The target was a DUF3305 domain-containing protein from Betaproteobacteria, or possibly one domain of it.

Target sequence: MNYSVPMNERPSRTVAVILETAPANNRWEDFQWRLVAAVPDMGGEPRDGLRNASGHQRIFPGLELTLFQDEAEGYYLNASSGEPSVFVTVRFDEATGQPYAFMATLSYNEAARRMDGGERVERVPAWPELAEWLSAWVDVHYKPEPKQRRKPGSFKGKEGRLRERN

Starting minibinder sequence: QEVEVVDDDDGDVRIEFGPFGSFIFSYDPDTGDLSLRIGKHIVVFTIDADDIDRFVKSLRQWYSDDAVRRLERLLERARRRRRR

Structure prediction before any mutation:
């Protein structure tokens, strides 16, 4: 098999996420849960992880982080934040009531739209190599407009390069 | 360097991994527990031997082939030390 297709327009990486559940410590909740981390992927099916007195982890592998041009602003907002993150949409199994990771995104804007649509979106830090991968893509594919210094069609010299007048 | 081994005793293997030192890998062969430091966060999870191998292979998404091969060799050495 040849090296990856160089014409692939959408870079993609896979991650796994870890959710933890524990018995609720009050009588009006059935259980507590949290998104623990995003880690490098290991493939395969969702499976059990650590179990101890504090809780029970489940590992959800194979979540794709694909970069789409029309989400570039959402990636920029994430990459330039103080803590770049993986946003995970969490859903609940109809038969068991248990949480699972439905999908993941690096786009702030996609995460916000899902929350506005009523979905449960949680976030965990992106490890440095993942954040660097995102930042490198954003640097090539997105040019934020600096306030007062860049206006389309009205002010020269600030659109990433000078317009030649000659 | 991408890989730095920090071996304390015959039980555990600790490996600092990656150009940012963001990935510290600690494996307890008695329990199968895997401890990762990812940036400022420590995550502990347990996976079986097949998952460990797949996990290490998938690190090639982020790290060089040479670094991953070194980690594979260190894990194999740790497995040989496990009591049977």

All structures and effects on binding described here were predicted by computation, not measured in a laboratory.

## Design 1: F45Y/F55H

In the starting binder, the first template, strand residue F45 lay against target I18, M42 and I59, and helix residue F55 against target P40 and M42. The double substitution ranked worse. The binder shifted, Y45 lost target I18, and H55 traded its packing for a hydrogen bond to the target M42 backbone. More polar rings may have suited this hydrophobic surface poorly.

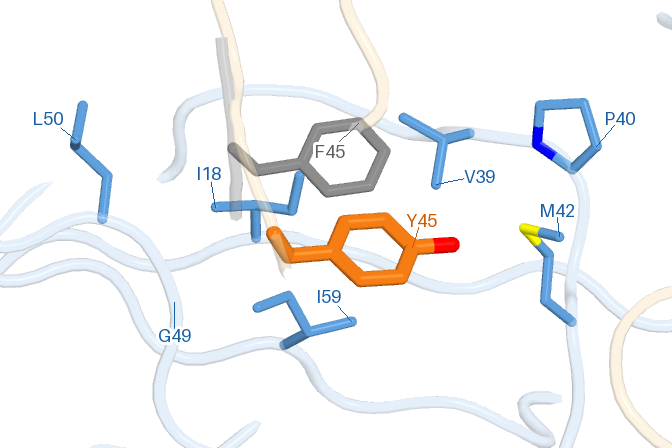
F45Y near target I18, M42 and I59, with the old side chain gray, the new one orange and target residues blue. Here and below, any dashes link polar atoms that lie close in one sampled model; the text follows the consensus of the predictions, so the two can differ.

## Design 2: F20L/L59Q

Binder loop residue F20 only grazed target P128, while helix residue L59 rested on target P40. The result was a large predicted loss. No reliable binding arrangement emerged. A polar amide beside the proline may have been costly, although F20L could also have contributed.

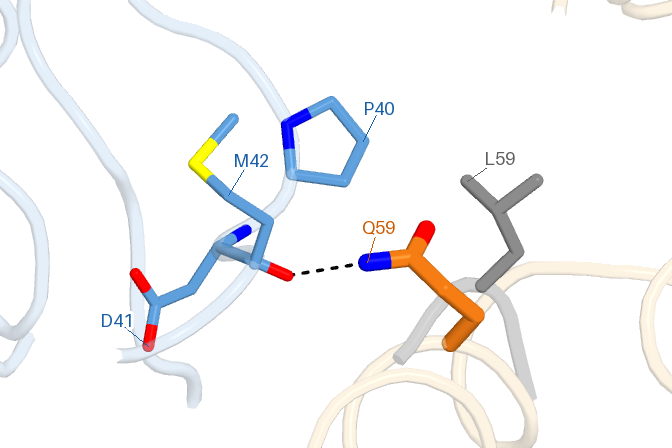
L59Q beside target P40, D41 and M42.

## Design 3: T46S

Binder strand residue T46 made marginal contact with target D48, G49, L50 and I59. Serine left the ranking essentially unchanged, and the template was kept. S46 had no persistent partner, suggesting that the threonine methyl group had added little.

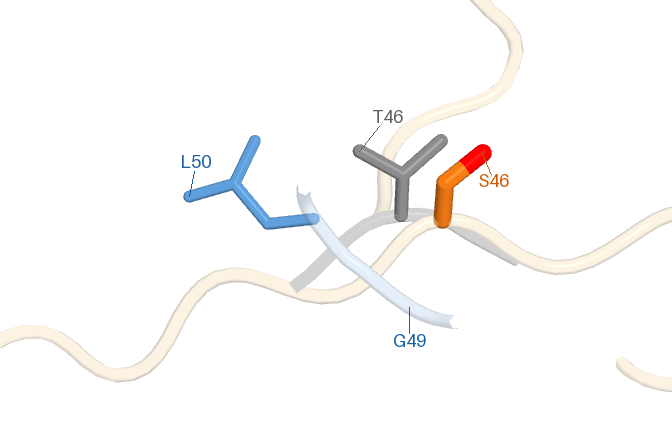
T46S near target G49 and L50.

## Design 4: Y63R

Binder Y63, in a loop, leaned on target E129 and hydrogen-bonded to it. The calculation disfavored arginine. R63 formed a salt bridge with that glutamate, but the packing disappeared, as did hydrogen bonds from binder Q61 to target R13 and the target T14 backbone. The charge pair apparently did not make up for these losses.

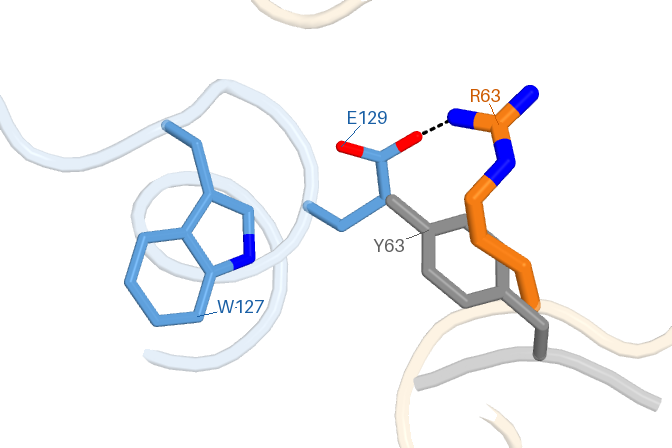
Y63R with target W127 and E129.

## Design 5: P19K/W62S

Binder loop residue P19 touched target E129, and helix residue W62 nestled among target R13, P40, W127, E129, L130 and W133. This pair was predicted to destabilize the complex severely. The binder could not be placed with confidence. Removing the large ring from a mostly hydrophobic pocket was the likelier cause, though neither substitution was tested alone.

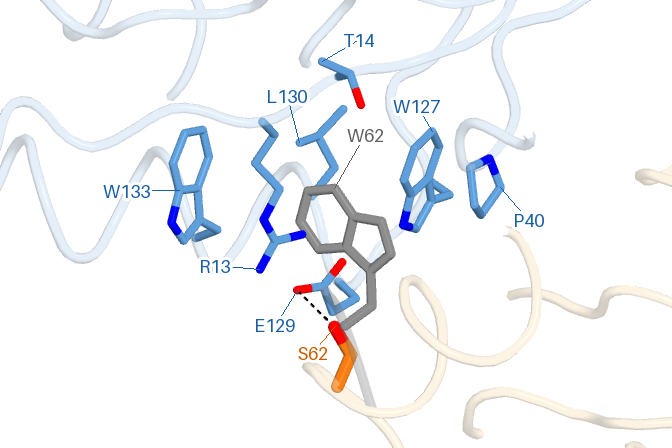
W62S among target R13, P40, W127, E129, L130 and W133.

## Design 6: V43I/F45L

On one binder strand, V43 met target A37, and F45 covered target I18, M42 and I59. Neither a gain nor a loss was predicted, so the template stayed. L45 retained target M42 and I59, while I43 took over the contact with target I18. The two aliphatic side chains seemed to share the ring's former role.

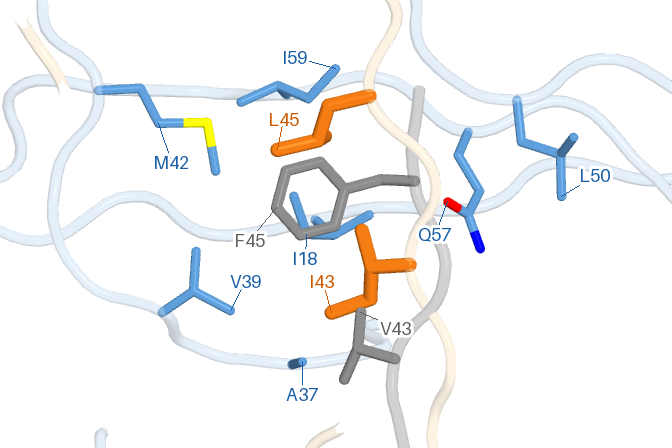
V43I and F45L near target I18, A37, M42 and I59.

## Design 7: F20P/Q61H

Binder F20 lay at the fringe of target P128, whereas helix residue Q61 rested against target R13 and hydrogen-bonded to both it and target T14. The design ranked worse. P20 made no lasting contact, and H61 merely brushed target R13. The rigid imidazole probably could not reproduce the bonds made with glutamine, although the proline may also have mattered.

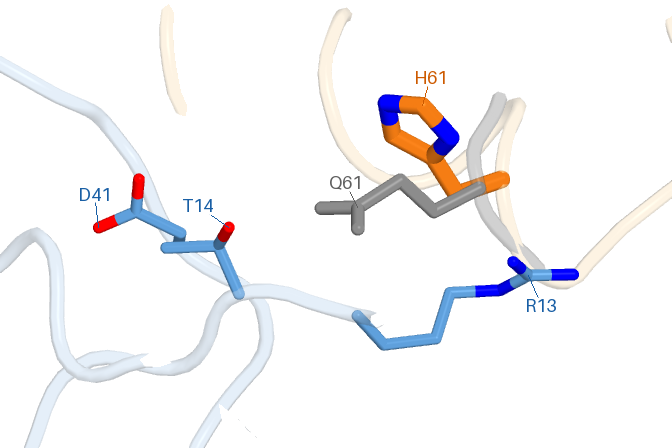
Q61H beside target R13, T14 and D41.

## Design 8: D51E

Binder helix residue D51 lay against target R47 and formed a salt bridge with it. Glutamate gave a predicted gain, and this design became the template. E51 kept the salt bridge without the packing, and binder Y63 lost its hydrogen bond to target E129. The longer side chain may have reached the arginine more comfortably, but the contacts did not explain the gain.

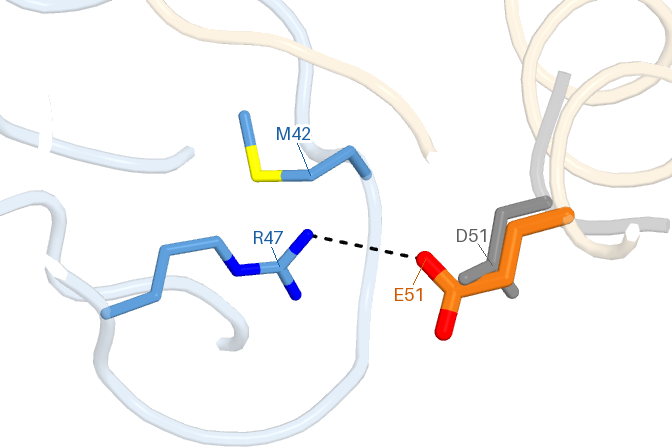
D51E with target M42 and R47, the old binder superimposed on the new pose.

## Design 9: V44S/Y63M

Binder V44 contacted target L50 through packing and a hydrogen bond between backbones, and binder Y63 leaned on target E129. The substitutions were disfavored by the calculation. S44 only skimmed the target, M63 found no regular partner, and binder W62 lost target W133. Reduced packing at either site could have been responsible.

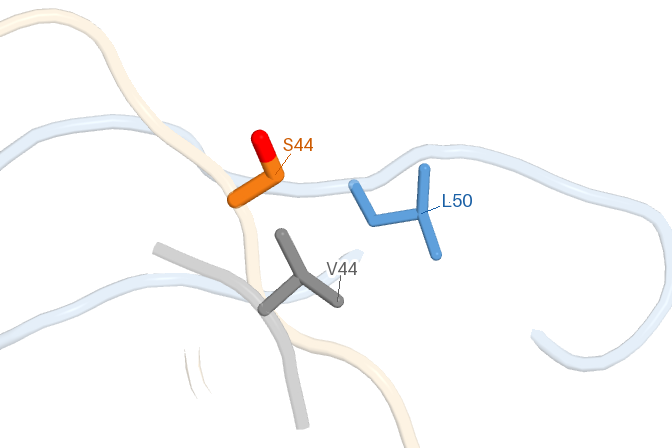
V44S next to target L50.

## Design 10: Q1K/Y63R

The binder's N-terminal Q1 lightly touched target E129, against which binder Y63 also lay. A predicted loss followed. K1 did not engage the target, while R63 both rested on target E129 and formed a salt bridge with it. As in design 4, binder Q61 lost its backbone hydrogen bond to target R13, suggesting that arginine unsettled the nearby helix end.

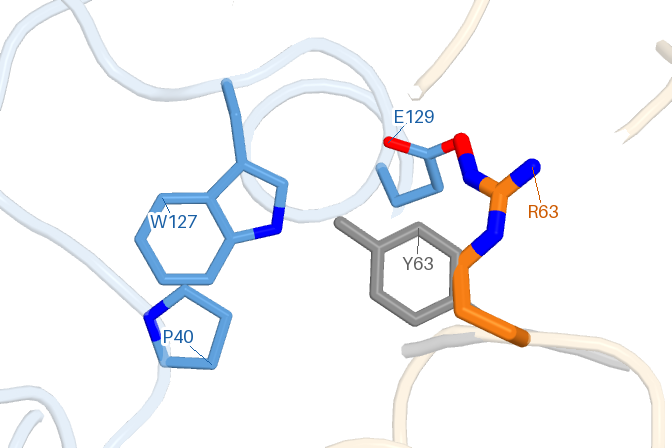
Y63R near target P40, W127 and E129.

## Design 11: W62Y

Binder W62 occupied the pocket lined by target R13, P40, W127, E129, L130 and W133. Tyrosine ranked about level with the template, which was retained. Y62 kept these partners except target W133, and binder Q61 lost its hydrogen bond to target R13. A smaller aromatic ring appeared to fill the pocket adequately in this template.

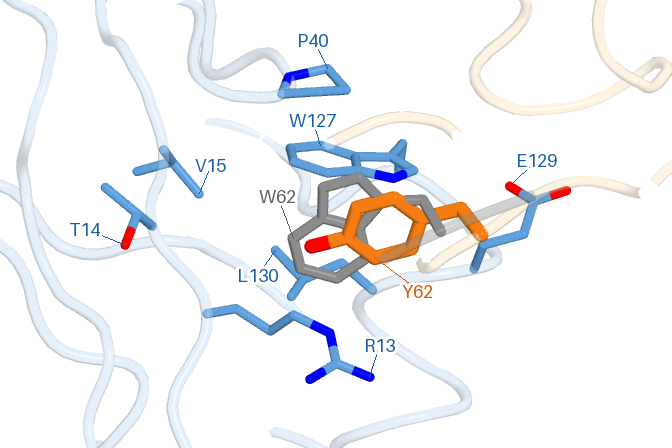
W62Y among target R13, P40, W127, E129 and L130.

## Design 12: V44F/F45S

Binder V44 adjoined target L50, and binder F45 covered target I18, V39, M42 and I59. Together the substitutions were predicted to stabilize the complex, and both entered the template. F44 now lay on target M42 and I59, while S45 touched target L50 and made a backbone hydrogen bond to target R47. Binder E51 also reached target M42. The strand had apparently resettled, keeping a ring on the hydrophobic patch while gaining a polar anchor.

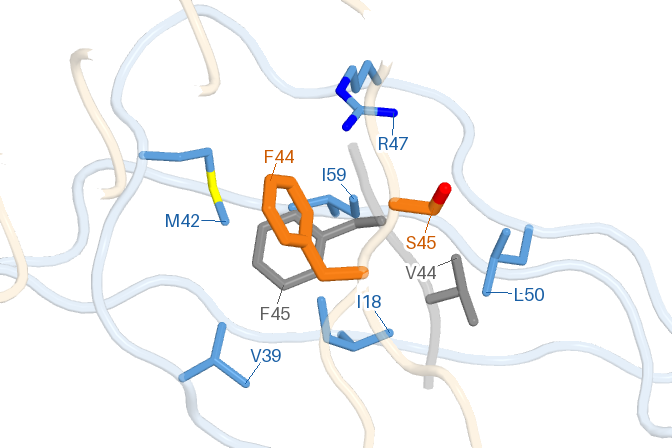
V44F and F45S near target M42, R47, L50 and I59.

## Design 13: I38V/F44Q

Binder strand residue I38 scarcely reached target A37, and binder F44 sat on target M42 and I59. This combination ranked worse. V38 met target A37 more fully, but Q44 turned to target L50 and Q57, and the hydrogen bond from binder S45 to target R47 vanished. Losing the ring probably undid the arrangement seen in design 12.

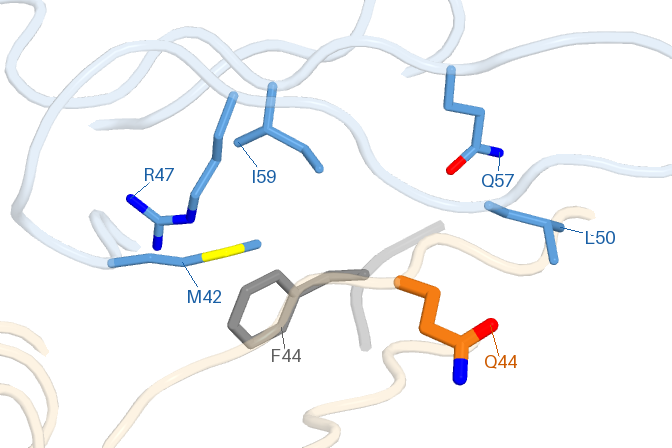
F44Q near target M42, R47, L50, Q57 and I59.

## Design 14: P19R/F23P

In the binder loop, P19 by now had no consistent target contact, while F23 lay against target V39, P40 and W127. The calculation favored the pair, and both were carried forward. R19 formed salt bridges with target E129 and E132, P23 retained target P40 and W127, and binder S22 regained a hydrogen bond to target E129. Charge complementarity with the acidic helix was a plausible reason, though proline may also have helped by stiffening the loop.

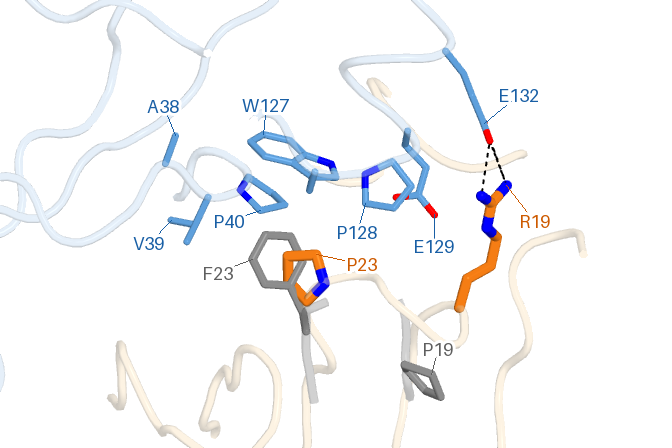
P19R and F23P with target P40, W127, E129 and E132.

## Design 15: E16D/W62Y

Binder strand residue E16 had no stable target contact, and binder W62 still filled its pocket. The outcome was a predicted loss. D16 remained unengaged. Y62 hydrogen-bonded to the target T14 backbone but lost target E129 and W133, and binder R19 no longer lay against target E129. Since W62Y alone had been neutral, either the newer template tolerated it less well or aspartate, a poor strand former, was responsible.

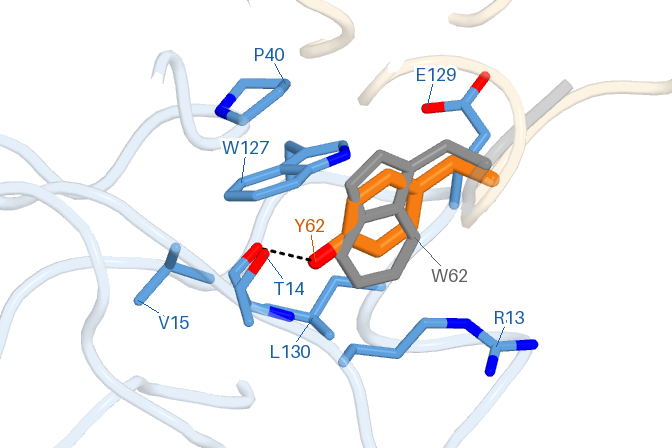
W62Y near target R13, T14, P40, W127 and E129.

## Final design and target preferences

Design 14 was the best overall. Carrying P19R/F23P/V44F/F45S/D51E, it ranked far better than the starting binder and had a confidently predicted interface.

Final sequence: QEVEVVDDDDGDVRIEFGRFGSPIFSYDPDTGDLSLRIGKHIVFSTIDADEIDRFVKSLRQWYSDDAVRRLERLLERARRRRRR

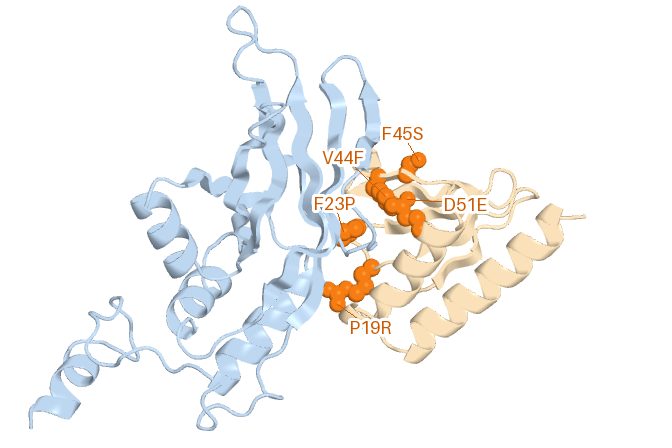
The final complex, with the target pale blue, the binder pale orange and side chains that differ from the start as orange spheres.

The predictions favored hydrophobic cover at two main sites. The pocket around target P40, W127, L130 and W133 called for a large aromatic at binder position 62, most dependably tryptophan. The patch at target M42 and I59 accepted phenylalanine or leucine at binder position 45, but was best served by F44 paired with S45. Binder F55 and P23 added nonpolar contact with target P40.

Around these sites, the favored designs placed glutamate at binder position 51 opposite target R47, arginine at 19 opposite target E129 and E132, and glutamine at 61 for hydrogen bonds to target R13 and T14.

The calculations argued against arginine at binder position 63, where tyrosine ranked better despite offering no salt bridge. They also generally disfavored small or polar replacements that left the hydrophobic sites uncovered, although that evidence came from paired substitutions.